Mutational analysis of a minibinder against SUS1

The binder covers a long, mostly helical surface of the transcription and mRNA export factor SUS1 from Boletales, where aliphatic and aromatic side chains lie among charged ones. The binder has 91 residues, and its fifth helix supplies much of the contact.

Target sequence: MMSKAAPEIESLYSQVHRRMVESGEWDRILRLLAAKLSEHGWSDELCHRAKERARAMDPLSFRAVLEEISPHAQVTVPLAVKREITNLIRQYVREQFEK

Starting binder sequence: MDFADKILKSISKKVIEKIIEYFDEKEGLTEEEKYAYIFLKGYLNNPSPNLKDIIEELKKKGVSEEDVVSILLKGLIVLFIIFKILVIVLN

Here is the predicted structure of the unmutated complex.
Amino acid sequence: MMSKAAPEIESLYSQVHRRMVESGEWDRILRLLAAKLSEHGWSDELCHRAKERARAMDPLSFRAVLEEISPHAQVTVPLAVKREITNLIRQYVREQFEK
Amino acid sequence: MDFADKILKSISKKVIEKIIEYFDEKEGLTEEEKYAYIFLKGYLNNPSPNLKDIIEELKKKGVSEEDVVSILLKGLIVLFIIFKILVIVLN
Repeated sequence: MMSKAAPEIESLYSQVHRRMVESGEWDRILRLLAAKLSEHGWSDELCHRAKERARAMDPLSFRAVLEEISPHAQVTVPLAVKREITNLIRQYVREQFEK
Repeated sequence: MDFADKILKSISKKVIEKIIEYFDEKEGLTEEEKYAYIFLKGYLNNPSPNLKDIIEELKKKGVSEEDVVSILLKGLIVLFIIFKILVIVLN
């Protein structure tokens, strides 16, 4: 497997994302993601952990909170949520192919 | 207004620029962080026009549709986490 994308490919990925934002679909999927994660209790757990870490810091560092919390947050996203979001993204990508 | 709307409306150009500056200084981005960062910068750039041509170019480079879907998911999740933590930390 190719281990990293060339800058040209990264530009193409950015362009796909921008088209998705322009269509409104990106924001719609973000809203669904937020709702589903909240239903699973994920959002409350994240909020608690991030607030506890941030309040223990002096000086406060957004980067430090993000680096400490983000890995666990990523791996705890429920598979069912990932699957639902993936299906919506796939539908968008395939529909754009048919136009 | 729901949570997603609050996040999207709370994120101004100046906030996005500050997040970009912080990640510009970070060394060793994970793949997921890299794509979230690329998408974040996309909010500030002019759009590119033609998705069909973009996908065909990706295919020429050996990238499958499922690879594109995977990259979009990876970036979406990390970007969401970044915005969520930002809102939590600032409030």

All structures here are modeled, so every effect on binding is a prediction rather than a measurement. Each trial mutates the baseline, the best design so far, and is compared with it. Residues belong to the binder unless identified as the target's.

Trial 1. What E66N does to predicted binding is leave it about as it is. In helix 5, E66 forms salt bridges with target R90 and R94, whereas asparagine only grazes the former. These charge pairs apparently contribute little net benefit, and the baseline stands.

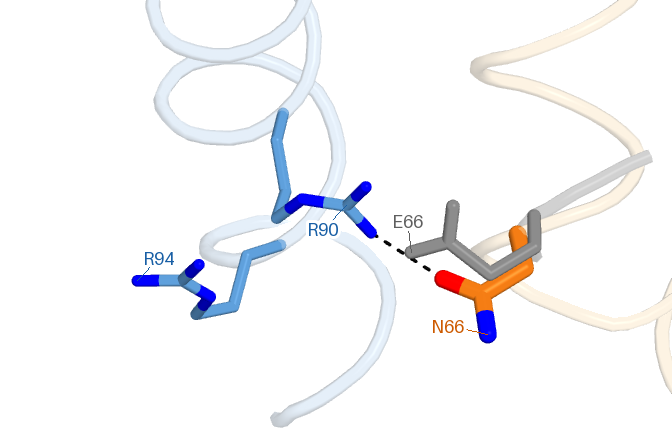
E66N beside target R90 and R94, with the old side chain in gray, the new one in orange and target residues in blue. Only one of the repeated predictions is pictured each time, with dashes for its possible hydrogen bonds; only those that persist from model to model count as bonds in the text.

Trial 2. The K26Y variant is expected to keep roughly the baseline's affinity. The loop lysine only brushes target R63 and E67, and tyrosine finds no lasting partner, so little seems lost or gained. K26 stays.

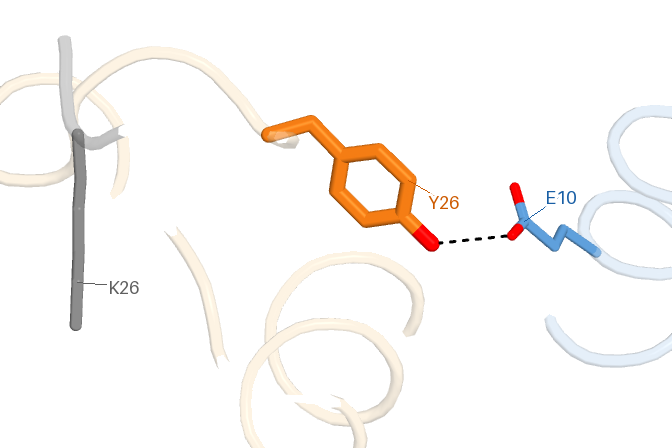
K26Y with target E10, the old binder superimposed on the new pose.

Trial 3. Think of K84F as a predicted upgrade to binding. In helix 5, lysine rests against target L46, while phenylalanine reaches target W42, S43, L46 and C47. The ring probably fills this largely nonpolar patch better, without bringing a charge into it. K84F enters the baseline.

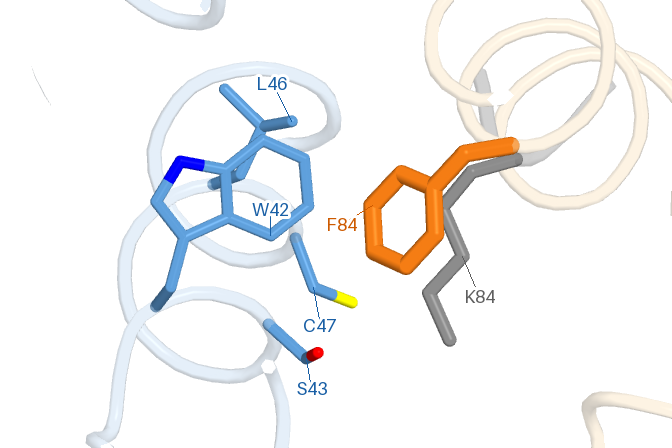
K84F among target W42, S43, L46 and C47.

Trial 4. What L58S does to modeled binding is weaken it. This helix 4 leucine lies against target L12 and Y13, but the small, polar serine scarcely reaches the first of them. Lost hydrophobic contact is the likely cost, and L58 is retained.

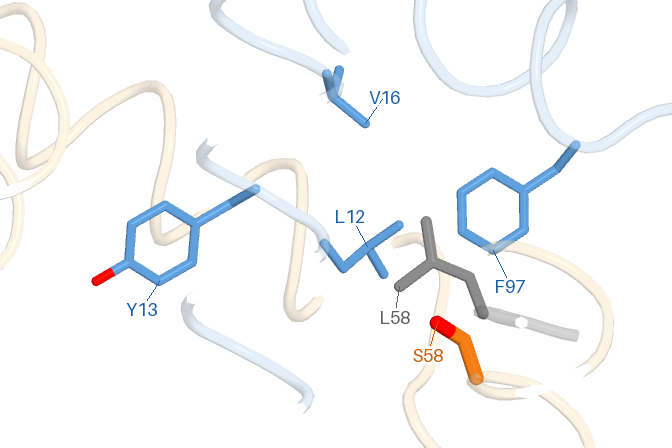
L58S with target L12, Y13, V16 and F97.

Trial 5. The I38K/V69I variant is predicted to lose much of its affinity. In helix 3, K38 adds a salt bridge to target E10 and trades packing against target S14 for a backbone hydrogen bond. In helix 5, I69 keeps target I89 and R90 but loses target V93. The hydrogen bond from Y43 to target W26 also disappears. Neither mutation can be blamed alone, and neither is kept.

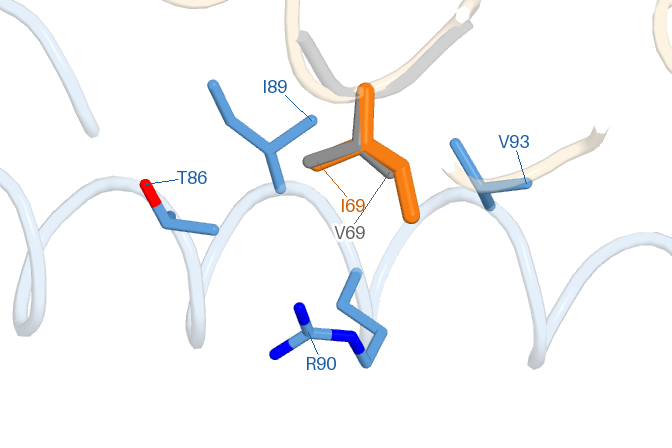
V69I with target T86, I89, R90 and V93.

Trial 6. P47W/I54V counts as a computed upgrade to binding. Loop position 47 exchanges contact with target E22 for target Q15, while V54 in helix 4 keeps target L12 and Q15 and adds target V16. The pair may fit this target helix more closely, though their contributions cannot be separated. Both are carried forward.

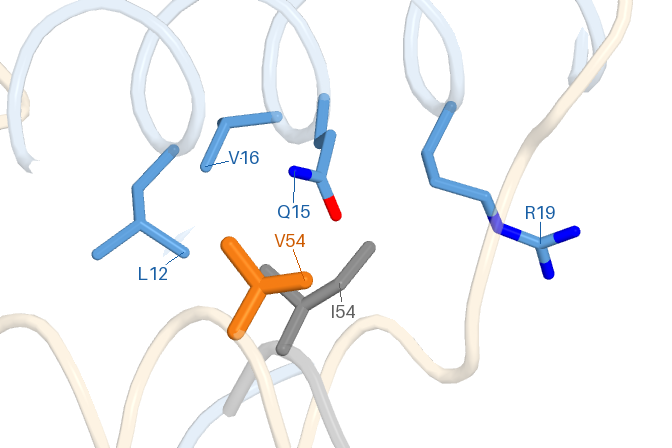
I54V with target L12, Q15, V16 and R19.

Trial 7. The predicted effect of L8F/E32M is to weaken binding. In helix 1, F8 meets target D27, L30 and R31 just as leucine does, and M32 in helix 3 firms up a marginal contact with target Q74. These contacts do not explain the decline, and the pair is set aside.

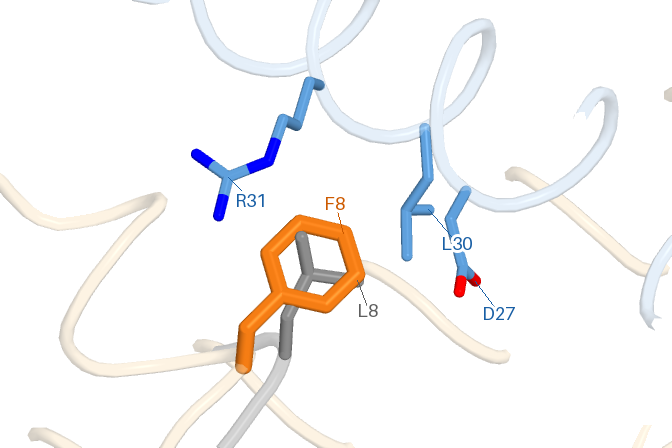
L8F with target D27, L30 and R31.

Trial 8. The K26L variant is expected to lose a great deal of affinity. Lysine has no stable partner in this baseline, whereas leucine engages target R63 and the binder settles in a different position. L8, F39 and Y43 lose contact with target D27, Y13 and V21, respectively. Since tyrosine is tolerated here, the rearrangement is a likelier cause than the missing charge. K26 remains.

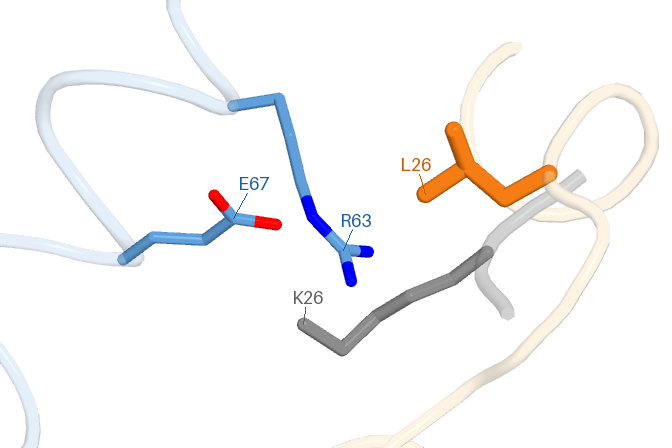
K26L with target R63 and E67.

Trial 9. Think of L8Y as neutral for predicted binding. Tyrosine preserves leucine's contacts with target D27, L30 and R31 and adds a hydrogen bond to the aspartate. Losses elsewhere, including F39 against target Y13, may offset that bond. The baseline keeps L8.

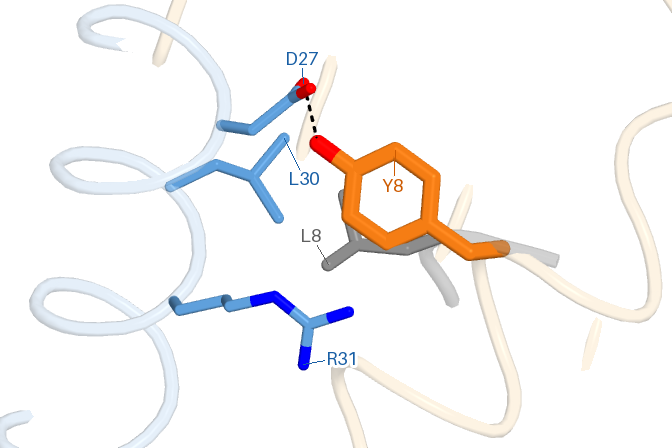
L8Y with target D27, L30 and R31.

Trial 10. What L86I does to computed binding is leave it essentially unchanged. Either side chain meets target F62 from helix 5, suggesting that this hydrophobic contact is indifferent to where the chain branches. L86 stays.

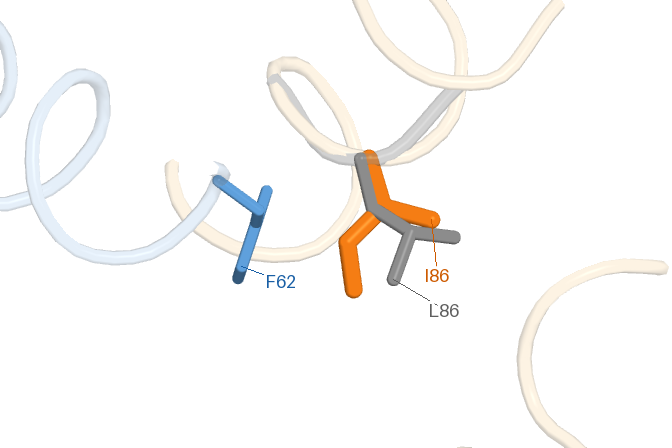
L86I beside target F62.

Trial 11. The L90R variant is predicted to retain about the same affinity. Leucine, near the end of helix 5, touches target F62, while arginine makes no consistent contact. The loss may be cheap because I85 and L86 also cover that ring. The mutation is not adopted.

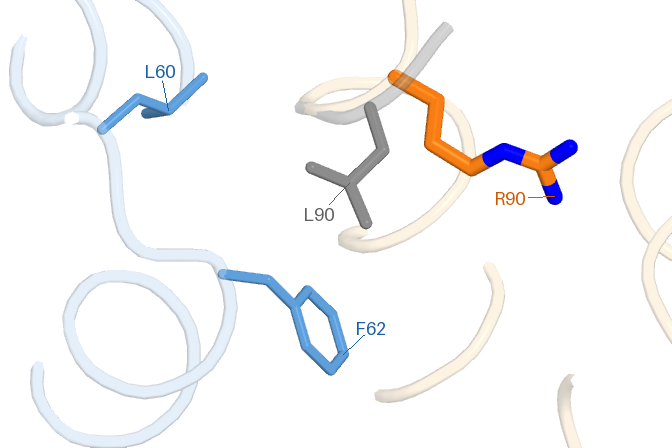
L90R with target L60 and F62.

Trial 12. Regard V68R as a severe downgrade to modeled binding. This helix 5 valine lightly touches target V16 and V93, and arginine instead forms a salt bridge with target E98. Meanwhile, the hydrogen bonds from Y43 to target W26 and from N45 to target R18 vanish. A long, charged side chain in this nonpolar setting plausibly disturbs the wider fit, so V68 stays.

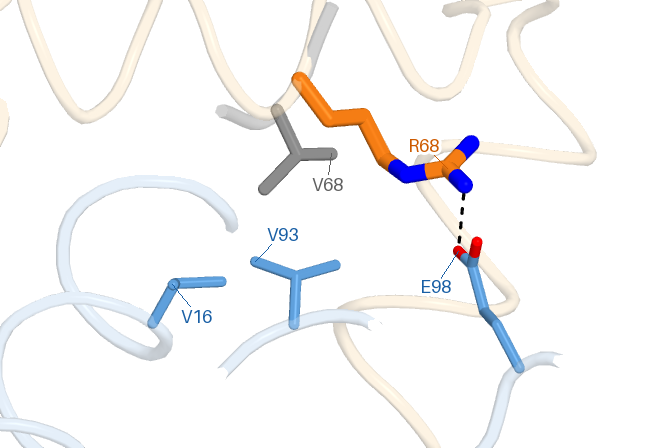
V68R with target V16, V93 and E98.

Trial 13. What E57Y does to predicted binding is weaken it greatly. In helix 4, tyrosine keeps glutamate's contact with target L12 and adds target Q15, but the binder moves on the target. L8, Y22 and Y35 part from target D27, E67 and Y13, respectively. The local gain seems too small to repay this disruption, and E57 is retained.

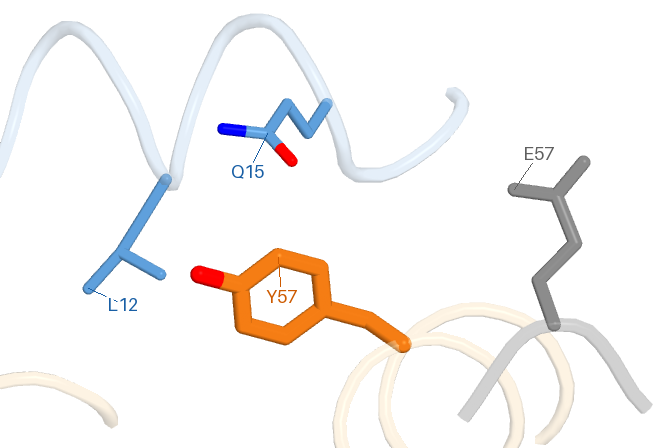
E57Y with target L12 and Q15, the old binder superimposed on the new pose.

Trial 14. The I88S variant is expected to roughly match the baseline's affinity. Isoleucine contacts target C47 and K51, and serine keeps only the cysteine. As at position 90, the end of helix 5 appears to tolerate a polar residue. The baseline is unchanged.

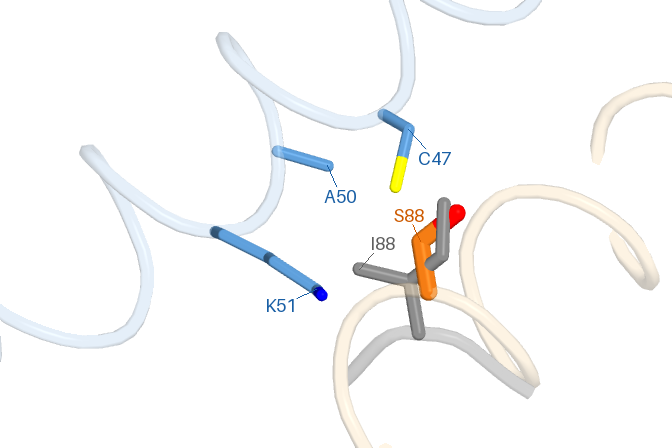
I88S with target C47, A50 and K51.

Trial 15. Think of I71V as an upgrade to computed binding. Both side chains meet target Y13 from helix 5, so the local contact does not explain the gain. Elsewhere, I38 and W47 gain backbone hydrogen bonds to target S14 and R18, respectively, and P49 reaches target R19. The smaller valine may let neighboring segments settle against the target. I71V joins the baseline.

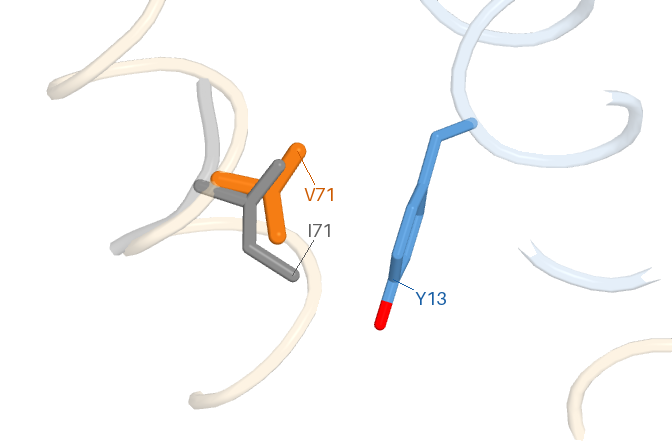
I71V beside target Y13.

Trial 16. The modeled effect of F80Y is to leave binding much as it is. Both rings project from helix 5 against target L30, L33, A34, L37 and W42. The site seems to accommodate the hydroxyl without rewarding it, and F80 stays.

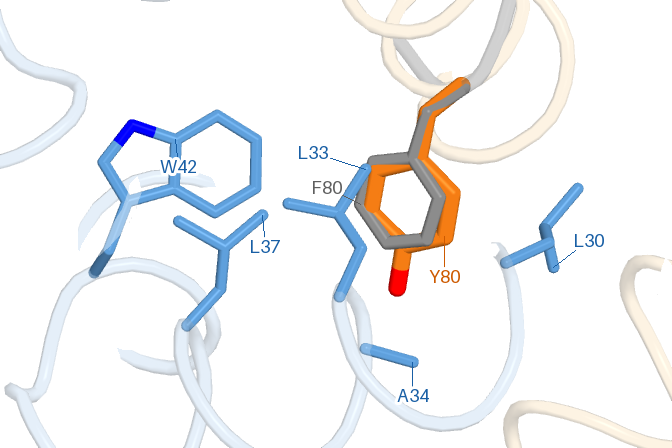
F80Y among target L30, L33, A34, L37 and W42.

Trial 17. The I77L variant is predicted to keep approximately the baseline's affinity. In helix 5, leucine preserves the contact with target K82 and adds target L33, while Y22 loses its hydrogen bond to target E67. These changes may cancel, and I77 is retained.

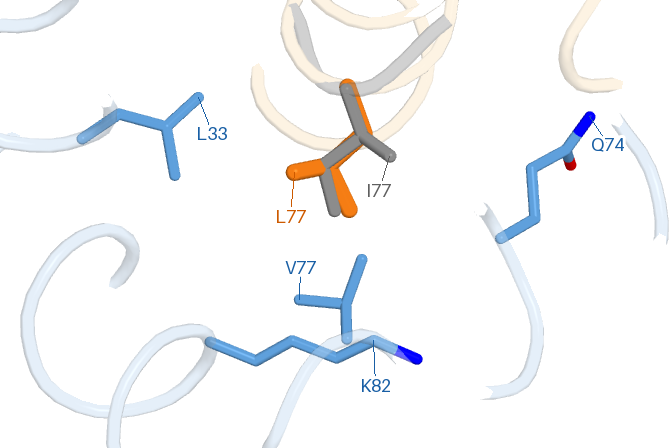
I77L with target L33, Q74, V77 and K82.

Trial 18. N46E/I82T amounts to a predicted downgrade to binding. Loop residue N46 has a backbone hydrogen bond to target R18, which glutamate hardly reaches, and the bond from W47 to that arginine also goes. In helix 5, T82 still meets target L66, though threonine offers less nonpolar surface. Either mutation could be responsible, and both are dropped.

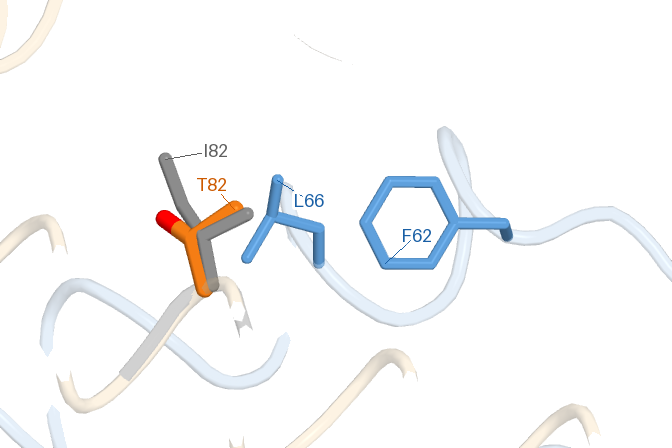
I82T with target F62 and L66.

Trial 19. What I77Q does to expected binding is leave it about level. Glutamine lies against target K82 as isoleucine does. Together with I77L, this suggests that the position accepts both polar and nonpolar side chains of moderate size. The baseline stands.

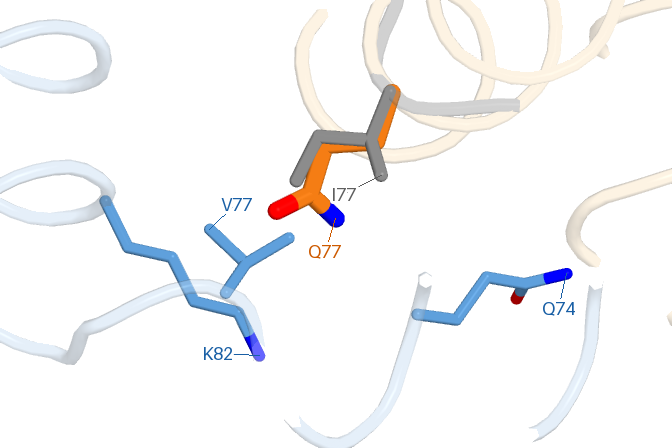
I77Q with target Q74, V77 and K82.

The best design of the series carries P47W/I54V/I71V/K84F. It is predicted to bind far better than the starting design, and its interface is modeled with confidence.

Final binder sequence: MDFADKILKSISKKVIEKIIEYFDEKEGLTEEEKYAYIFLKGYLNNWSPNLKDVIEELKKKGVSEEDVVSVLLKGLIVLFIIFFILVIVLN

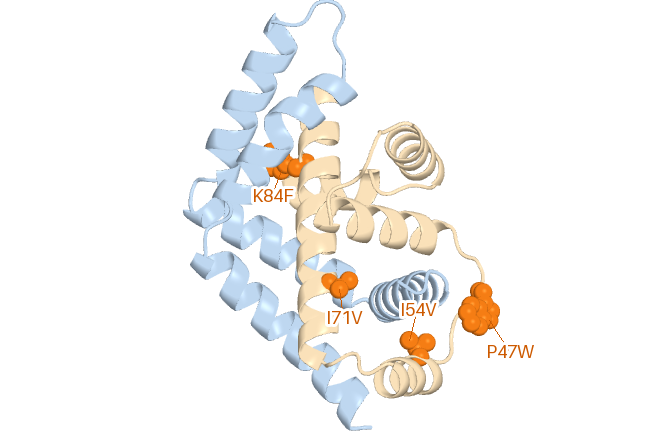
The final complex, with the target in pale blue, the binder in pale orange and the side chains that differ from the start as orange spheres.

The predictions favor a long hydrophobic face on helix 5. V69, L72, L73, L76, I81 and I85 supply aliphatic contacts, and aromatic rings suit position 80 (phenylalanine or tyrosine) and position 84 (phenylalanine), both beside target W42. Along target L12 to R19, they favor leucine at 58, the compact valine at 71, and W47 together with V54. F39 and Y43 add aromatic contacts near target H17 and W26, and the following loop makes backbone hydrogen bonds to target R18. Positions 66, 77, 88 and 90 tolerate the polar replacements tried.

The models disfavor serine at 58, arginine at 68, and mutations that displace the binder, as K26L and E57Y do. They also disfavor I38K/V69I, L8F/E32M and N46E/I82T as pairs. Added salt bridges do not rescue the variants that gain them, so predicted binding to this surface appears to depend more on well-fitted nonpolar side chains and on preserving the hydrogen bonds around target R18 and W26.